The starting design is a 120-residue nanobody directed at a GreA/GreB family elongation factor from Idiomarina. All structures and binding effects here are model predictions, and experiments could show something different.

Target sequence: MDPIELSLLLERLEFSQKSSSRLLGRVTVGSSVTIKNRATREKVTVTLVPPELADPEEKVISFISPLGSALLGLKLGDVAVTEFGRRTDKWDVISVNQKK

Starting nanobody: QVQLQESGGGLVQPGGSLRLSCAASGSISSSKQNGWYRQAPGKQREQVATIYFIVSPLYADSVKGRFTISRDNAKNTVYLQMNSLKPEDTAVYYCNAFKAYSVFSFLPSWGQGTQVTVSS

Here is the predicted structure of the unmutated complex.
């Protein structure tokens, strides 16, 4: 992750933790998000957490992971874009479940 | 997986200084996050300092202004400069390195720790 992307991610994280109007249906730390890969049609539900709590085998992913960072701040119907290795994937956000 | 080894710990008097090193096997340049953590007996491991390559480091409030984290990619080493040491800084210090291994993962590797003891 380049430094501009990291700075923007940290700003989005701080933002998602403060404003109630911005938490209306948006992905935040603690959210469970169901997404679908457009190319593979794979459907998966992930939970966003701080890096220290991540357990990818249980679909509990860090908000700094390629997918977690792409999901932060999105809402139902949005598209997350991940770039990892030489692959770009698009993921449709199907549902967002807010947890406190 | 990156293997990490801490060194530079020891016994020091209050007000003294130590420099910890965290040597990595393999390239550390692909790690997106490195940190130093500490654990005193009977306490949980706590964050001390975290570095993302170009963003200002994040420090625990208790060490701000006294500790400095840095990273040397050519030497595959992360450093923690500890100044104005206090008895409360006594702990085993661990370094870590976070890397992405897939779109889902961003996981740490940990070192084995180095003891820092601050006593008169």
């Amino acid at each position: 992750m380049d430094p501009i992307e990291l700075s923007l991610l940290l700003e989005r994280l701080e933002f998602s933790q403060k404003s109630s109007s911005r938490l209306l249906g948006r992905v935040t730390v603690g959210s469970s998000v169901t997404i679908k890969n457009r190319a593979t049609r794979e459907k998966v539900t992930v939970t966003l957490v701080p890096p220290e709590l991540a357990d990818p085998e249980e679909k509990v992913i860090s908000f700094i992971s390629p997918l977690g960072s792409a999901l932060l701040g999105l809402k139902l119907g949005d598209v997350a874009v991940t770039e990892f290795g030489r692959r770009t994937d698009k993921w449709d956000v199907i549902s967002v479940n807010q947890k406190k | 997986q990156v293997q990490l080894q801490e060194s530079g710990g020891g016994l020091v008097q209050p007000g003294g200084s130590l420099r910890l090193s965290c040597a990595a096997s393999g390239s550390i340049s692909s790690s997106k996050q490195n940190g130093w953590y500490r654990q005193a007996p009977g306490k949980q491991r706590e964050q001390v300092a975290t570095i993302y390559f170009i963003v200002s480091p994040l420090y625990a409030d208790s060490v701000k202004g006294r500790f400095t984290i840095s990273r040397d990619n050519a030497k595959n080493t992360v450093y923690l400069q500890m100044n104005s040491l206090k008895p409360e800084d006594t702990a085993v210090y661990y370094c870590n390195a976070f890397k992405a291994y897939s779109v889902f993962s961003f996981l740490p590797s940990w070192g084995q720790g180095t003891q820092v003891t601050v006593s008169s």

Residues are numbered sequentially along each chain, not by an antibody scheme. The nanobody's CDR3 covers a largely nonpolar surface: Phe98 rests on target Pro51, Ala100 and Val103 on Pro66, Phe104 on Val46, Ile61 and Leu67, and Phe106 on Pro51, Ser62, Ile64 and Ser65. Val103 also forms a backbone hydrogen bond with target Leu67. In CDR2, Tyr52 meets target Leu6 and Ile64, while framework Tyr37 hydrogen-bonds to target Glu52. Mutations are always in the nanobody, and each round is compared with the baseline, the best design so far.

## Round 1

The mutation p.Tyr101Ile replaces a CDR3 tyrosine that grazes target Phe84. Predicted binding is higher, and the variant becomes the baseline. Ile101 also only grazes Phe84, but the pose shifts: nanobody Gln33 and Phe98 reach target Ile64, and Ala100 reaches Phe84, while Phe106 leaves target Ser65. The benefit probably comes from this reseating.

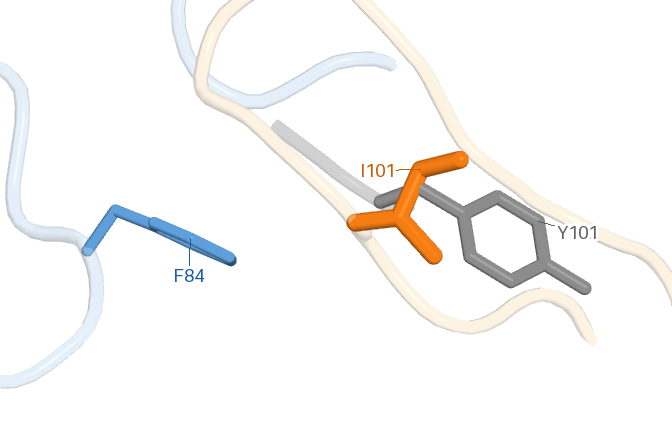
Close-up of p.Tyr101Ile beside target Phe84, with the old side chain gray, the new one orange and target residues blue. The close-ups each come from a single predicted structure, whose polar contacts are dashed; a bond that most other predictions lack is treated as absent in the text.

## Round 2

In CDR2, p.Phe53Gly removes a ring lying on target Ser69, and p.Leu58Val shortens a residue that brushes target Glu5. The variant's modelled grip is far looser than before. No reliable pose emerges. Losing the ring and loosening the backbone with glycine may be responsible, though the mutations are not separated.

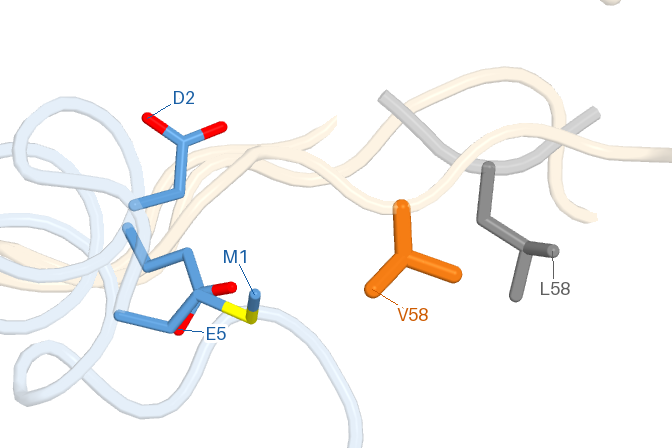
The p.Leu58Val site with target Met1, Asp2 and Glu5.

## Round 3

This round combines p.Ile54Tyr, p.Ser102Glu and p.Phe106Gly. Ile54 skims target Leu72, Ser102 skims Pro66 and Phe84, and Phe106 sits against Pro51, Ala54, Ser62 and Ile64. The variant is predicted to bind far less strongly than the baseline. Its placement is uncertain. Removing the well-packed phenylalanine is a plausible, unisolated cause.

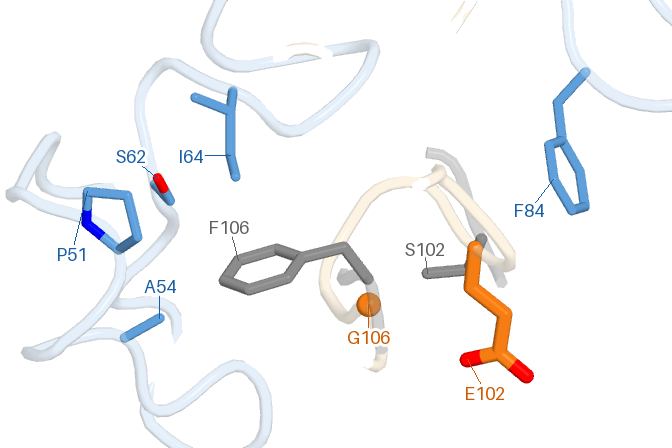
Mutations p.Phe106Gly and p.Ser102Glu, overlaid on the baseline pose near target Pro51, Ile64 and Phe84.

## Round 4

The mutations are p.Tyr52Trp, p.Phe53Ser and p.Val103Ala. Tyr52 contacts target Phe63, Phe53 contacts Ser69, and Val103 contacts Pro66 and Phe84 while bonding to the Leu67 backbone. Computed binding is much lower. No pose is dependable. Alanine can still form backbone bonds, so altered side-chain packing is the likelier problem.

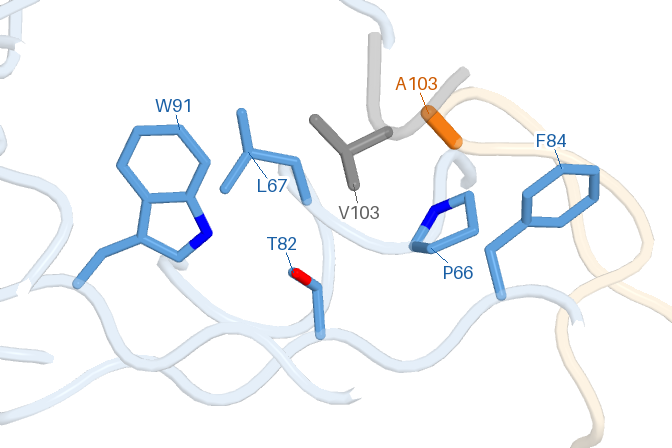
The p.Val103Ala site with target Pro66, Leu67 and Phe84.

## Round 5

Here p.Phe104Leu and p.Phe106Ile exchange rings for aliphatic side chains. Phe104 lies on target Ile61 and Leu67, and Phe106 on Pro51, Ala54, Ser62 and Ile64. The predicted grip is tighter, and both mutations are carried forward.

Leu104 keeps the same partners, while Ile106 trades Ala54 for Ser65. Nanobody Lys32 now packs against and hydrogen-bonds to target Ser69, and Phe98 gains packing on target Pro51. Smaller hydrophobic groups may let the loop settle closer, although neither mutation can be credited alone.

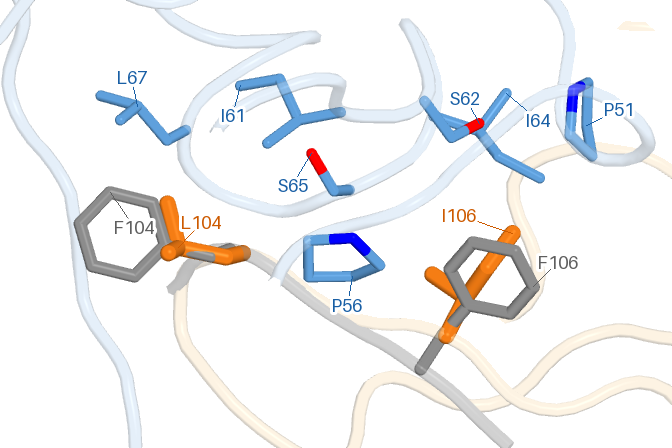
Mutations p.Phe104Leu and p.Phe106Ile among target Pro51, Ile61, Ile64 and Leu67.

## Round 6

The mutation p.Lys32Phe replaces the CDR1 lysine that touches target Ile64 and bonds to Ser69, while p.Ile106Ser alters the residue covering Pro51, Ser62, Ile64 and Ser65. The variant is expected to bind much more weakly than the baseline. It has no trustworthy pose. Phenylalanine cannot donate lysine's hydrogen bond and serine offers little nonpolar surface, so either could contribute.

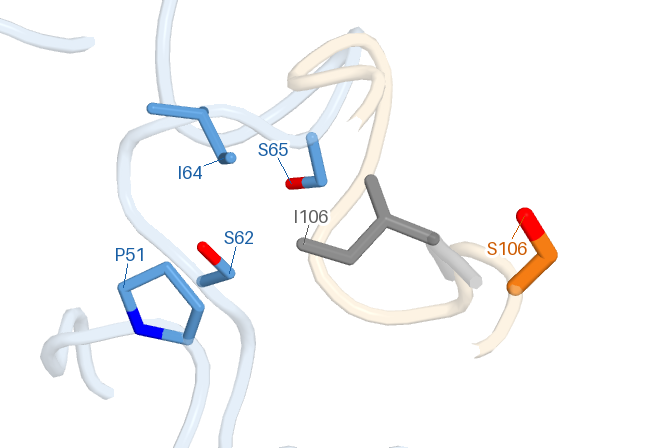
Mutation p.Ile106Ser, superimposed on the baseline pose beside target Pro51, Ser62, Ile64 and Ser65.

## Round 7

With p.Leu58Tyr and p.Phe98Leu, the variant changes a leucine lacking steady target contact and a ring resting on target Pro51 and Ile64. Predicted binding is sharply lower. The binding mode is unresolved. Aromatic rings stack well on proline, which may make Phe98 hard to replace, but Tyr58 could also interfere.

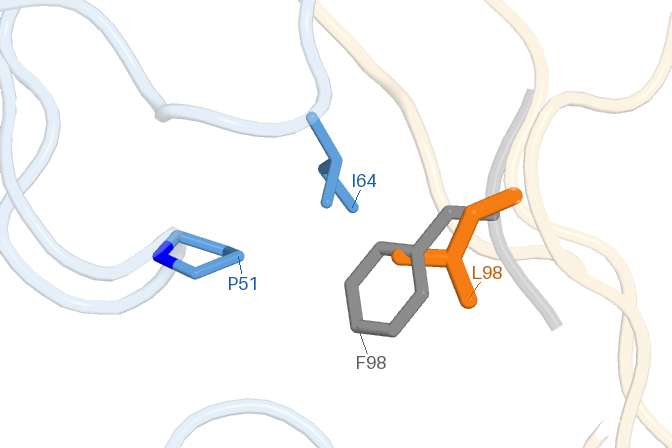
The p.Phe98Leu site with target Pro51 and Ile64.

## Round 8

Alone, p.Ser102Trp enlarges a residue that lightly touches target Pro66 and Phe84. The modelled grip is far looser. No convincing pose remains, suggesting that this position lacks room for so bulky a ring despite its sparse contacts.

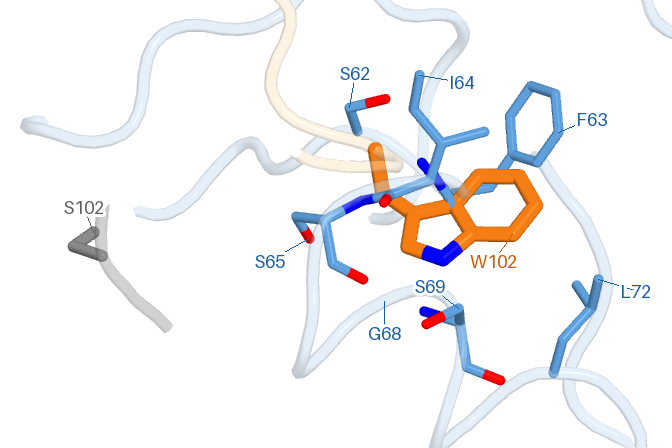
Mutation p.Ser102Trp, overlaid on the baseline pose near target Phe63, Ile64, Ser65 and Ser69.

## Round 9

This round pairs p.Ser102Asn, at the edge of target Pro66 and Phe84, with p.Ile106Tyr, on Pro51, Ser62, Ile64 and Ser65. The variant is predicted to bind less strongly than the baseline.

Both positions keep their partners, and Tyr106 adds a hydrogen bond to the target Pro51 backbone. However, nanobody Lys32 loses its bond to target Ser69, Phe98 leaves Pro51, and Val103 leaves Phe84. The larger ring may displace its neighbors, costing more than its new bond supplies.

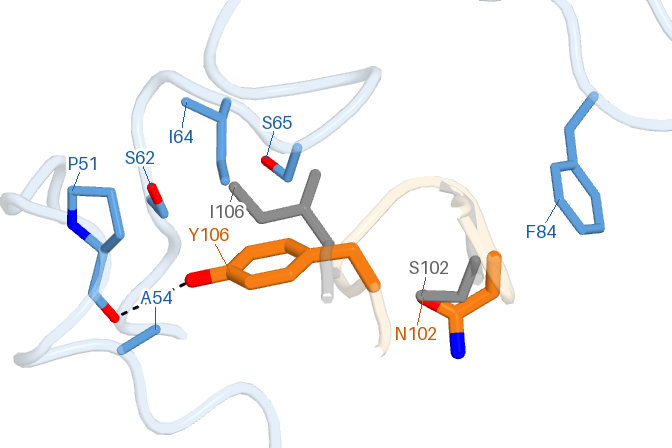
Mutations p.Ile106Tyr and p.Ser102Asn with target Pro51, Ser62, Ile64 and Phe84.

## Round 10

The mutation p.Tyr52Phe removes the hydroxyl from a ring on target Leu9 and Phe63, and p.Leu104Gln changes the residue on Ile61 and Leu67. Computed binding is far lower. The complex has no reliable arrangement. A polar amide probably suits the hydrophobic Ile61 and Leu67 poorly, though the missing hydroxyl may also matter.

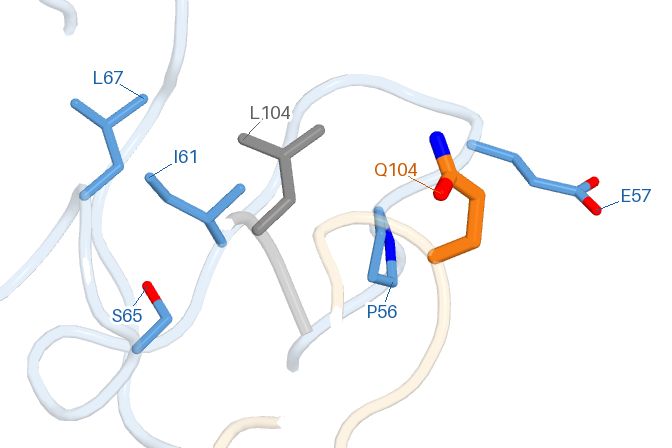
Mutation p.Leu104Gln, placed on the baseline pose near target Ile61, Ser65 and Leu67.

## Round 11

The single mutation p.Ser102Asp puts a negative charge where serine brushes target Pro66 and Phe84. The predicted grip is about as tight as before, and the baseline stands. Aspartate makes the same marginal contacts, consistent with a site that accepts a small polar residue.

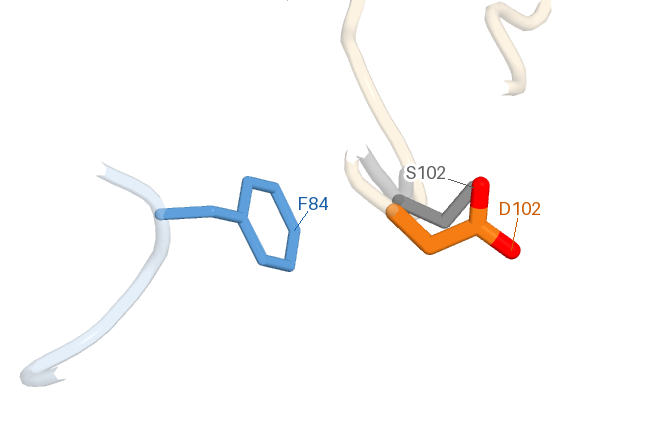
The p.Ser102Asp site beside target Phe84.

## Round 12

Here p.Tyr52His, p.Phe53Met and p.Ile106Leu are combined. Tyr52 meets target Leu9 and Phe63, Phe53 meets Ser69, and Ile106 covers Pro51, Ser62, Ile64 and Ser65. The variant is expected to bind far less strongly than the baseline. Its pose is undetermined. Even these moderate changes in shape and polarity may disrupt packing when made together.

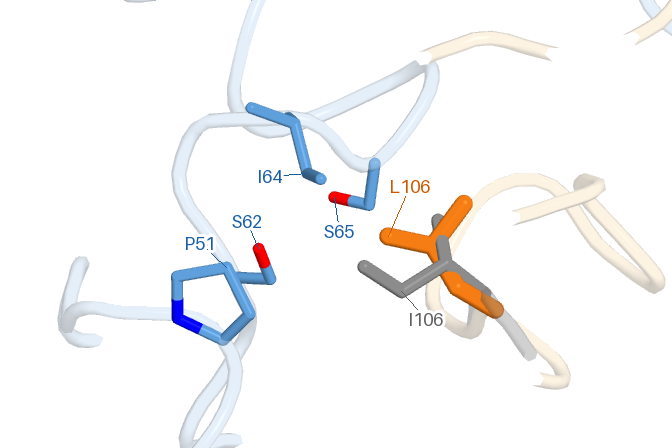
The p.Ile106Leu site with target Pro51, Ser62, Ile64 and Ser65.

## Round 13

The mutation p.Lys32Met removes the amine from the residue contacting target Ile64 and Ser69, while p.Val103Tyr enlarges one that touches Phe84 and bonds to the Leu67 backbone. Predicted binding is much lower. No credible pose is found. Methionine cannot reproduce the Ser69 bond, and tyrosine may crowd the backbone pairing.

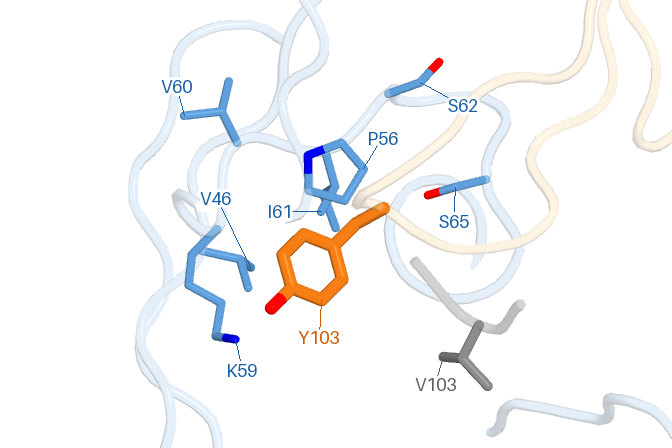
Mutation p.Val103Tyr, superimposed on the baseline pose near target Val46, Pro56 and Ile61.

## Round 14

This round makes p.Ala100Val, p.Val103Tyr and p.Leu104His. Ala100 lies on target Pro66 and Phe84, Val103 meets Phe84 and the Leu67 backbone, and Leu104 meets Ile61 and Leu67. The computed grip is far looser. The placement is unreliable, perhaps because added bulk and polarity disturb a closely fitted stretch of CDR3.

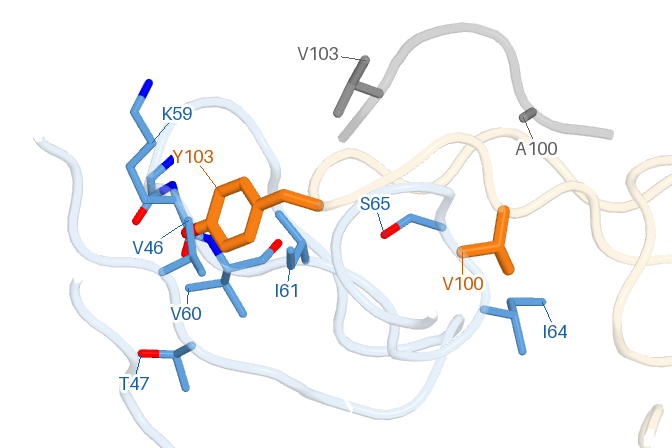
Mutations p.Val103Tyr and p.Ala100Val, overlaid on the baseline pose near target Val46, Ile61 and Ile64.

## Round 15

Now p.Ala100Val is tested alone, at the alanine against target Pro66 and Phe84. The variant is predicted to bind much less strongly than the baseline. Val100 keeps both partners, but nanobody Lys32 loses target Ile64. That small change hardly explains so large a drop, though valine's branching may strain a snug fit.

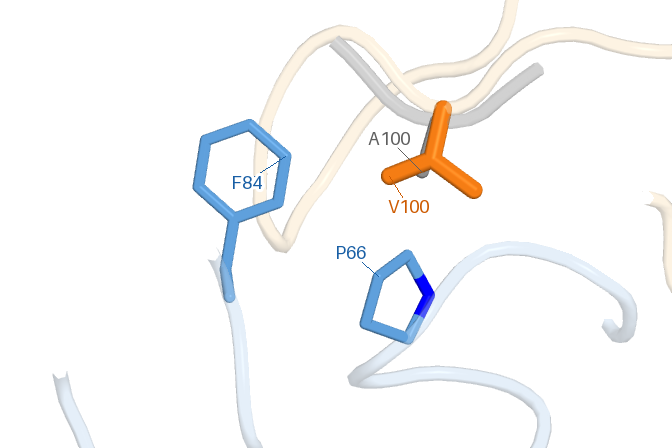
The p.Ala100Val site with target Pro66 and Phe84.

## Round 16

The mutations p.Lys32Gln and p.Ile106Thr alter the lysine on target Ile64 and Ser69 and the isoleucine on Pro51, Ser62, Ile64 and Ser65. Modelled binding is lower. The nanobody adopts a different pose, with Gln32 on target Phe84 and Thr106 lacking steady contact. The original pose may depend on one or both replaced side chains.

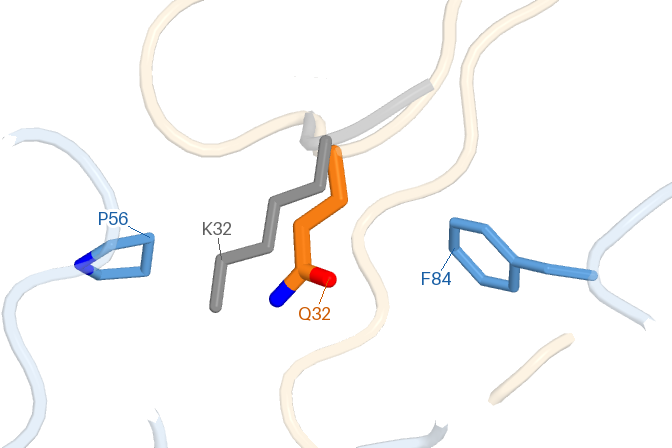
Mutation p.Lys32Gln near target Pro56 and Phe84, with the baseline nanobody laid onto the new pose.

## Round 17

This round combines p.Ile54Ser, p.Pro57Tyr and p.Ser102Asp. Ile54 skims target Leu13 and Leu72, Pro57 has no steady contact, and Ser102 skims Pro66 and Phe84. The predicted grip is tighter, and this variant becomes the baseline.

Neither Ser54 nor Tyr57 holds a steady contact, and Asp102 remains peripheral. Instead, nanobody Phe53 gains target Leu72, and Leu58 gains Glu14. Because p.Ser102Asp was neutral alone, the CDR2 mutations probably help by reshaping their loop.

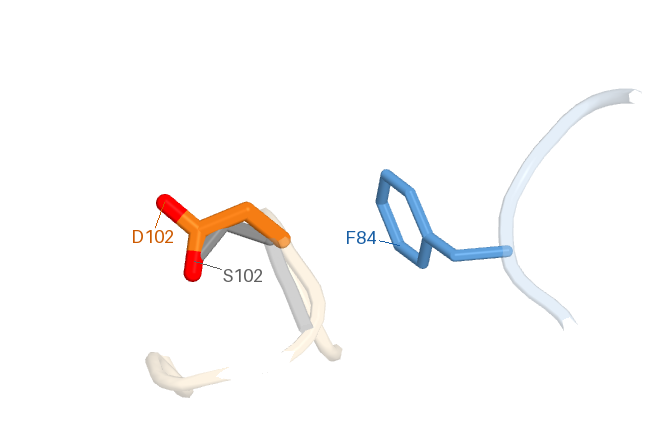
The p.Ser102Asp site next to target Phe84.

## Round 18

The mutations are p.Tyr52Pro, p.Asp102Ile and p.Leu104Phe. Tyr52 rests on target Leu10 and Phe63, Asp102 grazes Pro66 and Phe84, and Leu104 rests on Ile61 and Leu67. The variant is expected to bind far more weakly than the baseline. No pose is secure. Earlier designs accommodate Phe104, so the backbone constraint of Pro52 or the branching of Ile102 is more suspect.

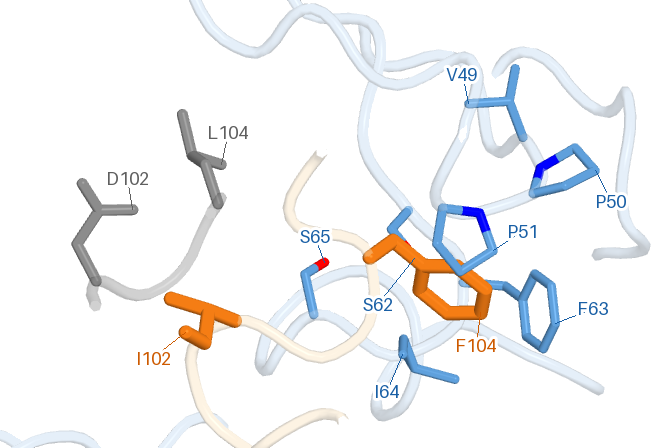
Mutations p.Leu104Phe and p.Asp102Ile, placed on the baseline pose near target Pro51, Phe63 and Ile64.

## Round 19

Here p.Ser56Thr changes a residue on target Leu10, p.Asp102Phe one bordering Pro66 and Phe84, and p.Leu104Ser one on Ile61 and Leu67. Predicted binding is far lower. The pose is again uncertain. Bulk at position 102 and lost hydrophobic packing at 104 are both plausible causes.

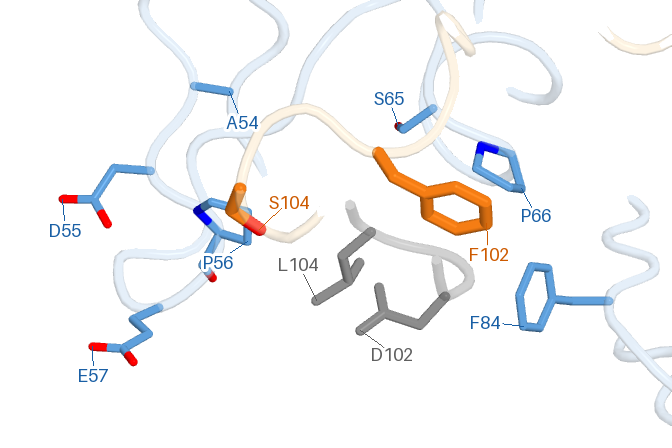
Mutations p.Leu104Ser and p.Asp102Phe, overlaid on the baseline pose near target Pro56, Pro66 and Phe84.

## Final design and target preferences

The best design comes from round 17 and carries p.Ile54Ser, p.Pro57Tyr, p.Tyr101Ile, p.Ser102Asp, p.Phe104Leu and p.Phe106Ile. It is predicted to bind far better than the starting nanobody, with a confidently modelled interface.

Final nanobody: QVQLQESGGGLVQPGGSLRLSCAASGSISSSKQNGWYRQAPGKQREQVATIYFSVSYLYADSVKGRFTISRDNAKNTVYLQMNSLKPEDTAVYYCNAFKAIDVLSILPSWGQGTQVTVSS

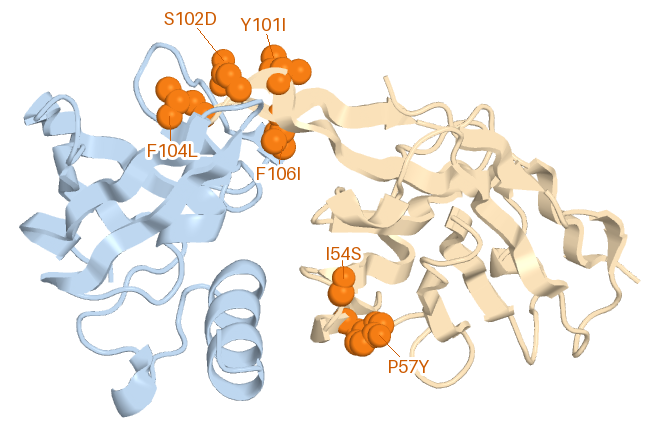
The final complex, with the target pale blue, the nanobody pale orange and side chains that differ from the start as orange spheres.

The predictions favor closely fitted hydrophobic side chains in CDR3: Phe98 on target Pro51 and Ile64, a small Ala100 on Pro66 and Phe84, Leu104 on Ile61 and Leu67, and Ile106 on Pro51, Ser62, Ile64 and Ser65. A compact Val103 packs on target Pro66 and pairs with the Leu67 backbone. Isoleucine is preferred to tyrosine at nanobody position 101, and serine or aspartate suits 102.

Outside CDR3, the favored design has Lys32 donating a hydrogen bond to target Ser69, with Gln33 on Ile64. Aromatic Tyr52 covers target Leu10 and Phe63, and Phe53 spans Leu6, Phe63, Ile64, Ser69 and Leu72. Nanobody Val55, Ser56 and Leu58 line the target helix at Leu6, Leu10 and Glu14.

The clearest changes to avoid are valine at nanobody position 100 and tryptophan at 102, each predicted to be very costly alone. Less certainly, because the evidence comes from combined mutations, the predictions disfavor polar residues at 104 and 106, tyrosine at 103, and replacement of Lys32, Tyr52, Phe53 or Phe98.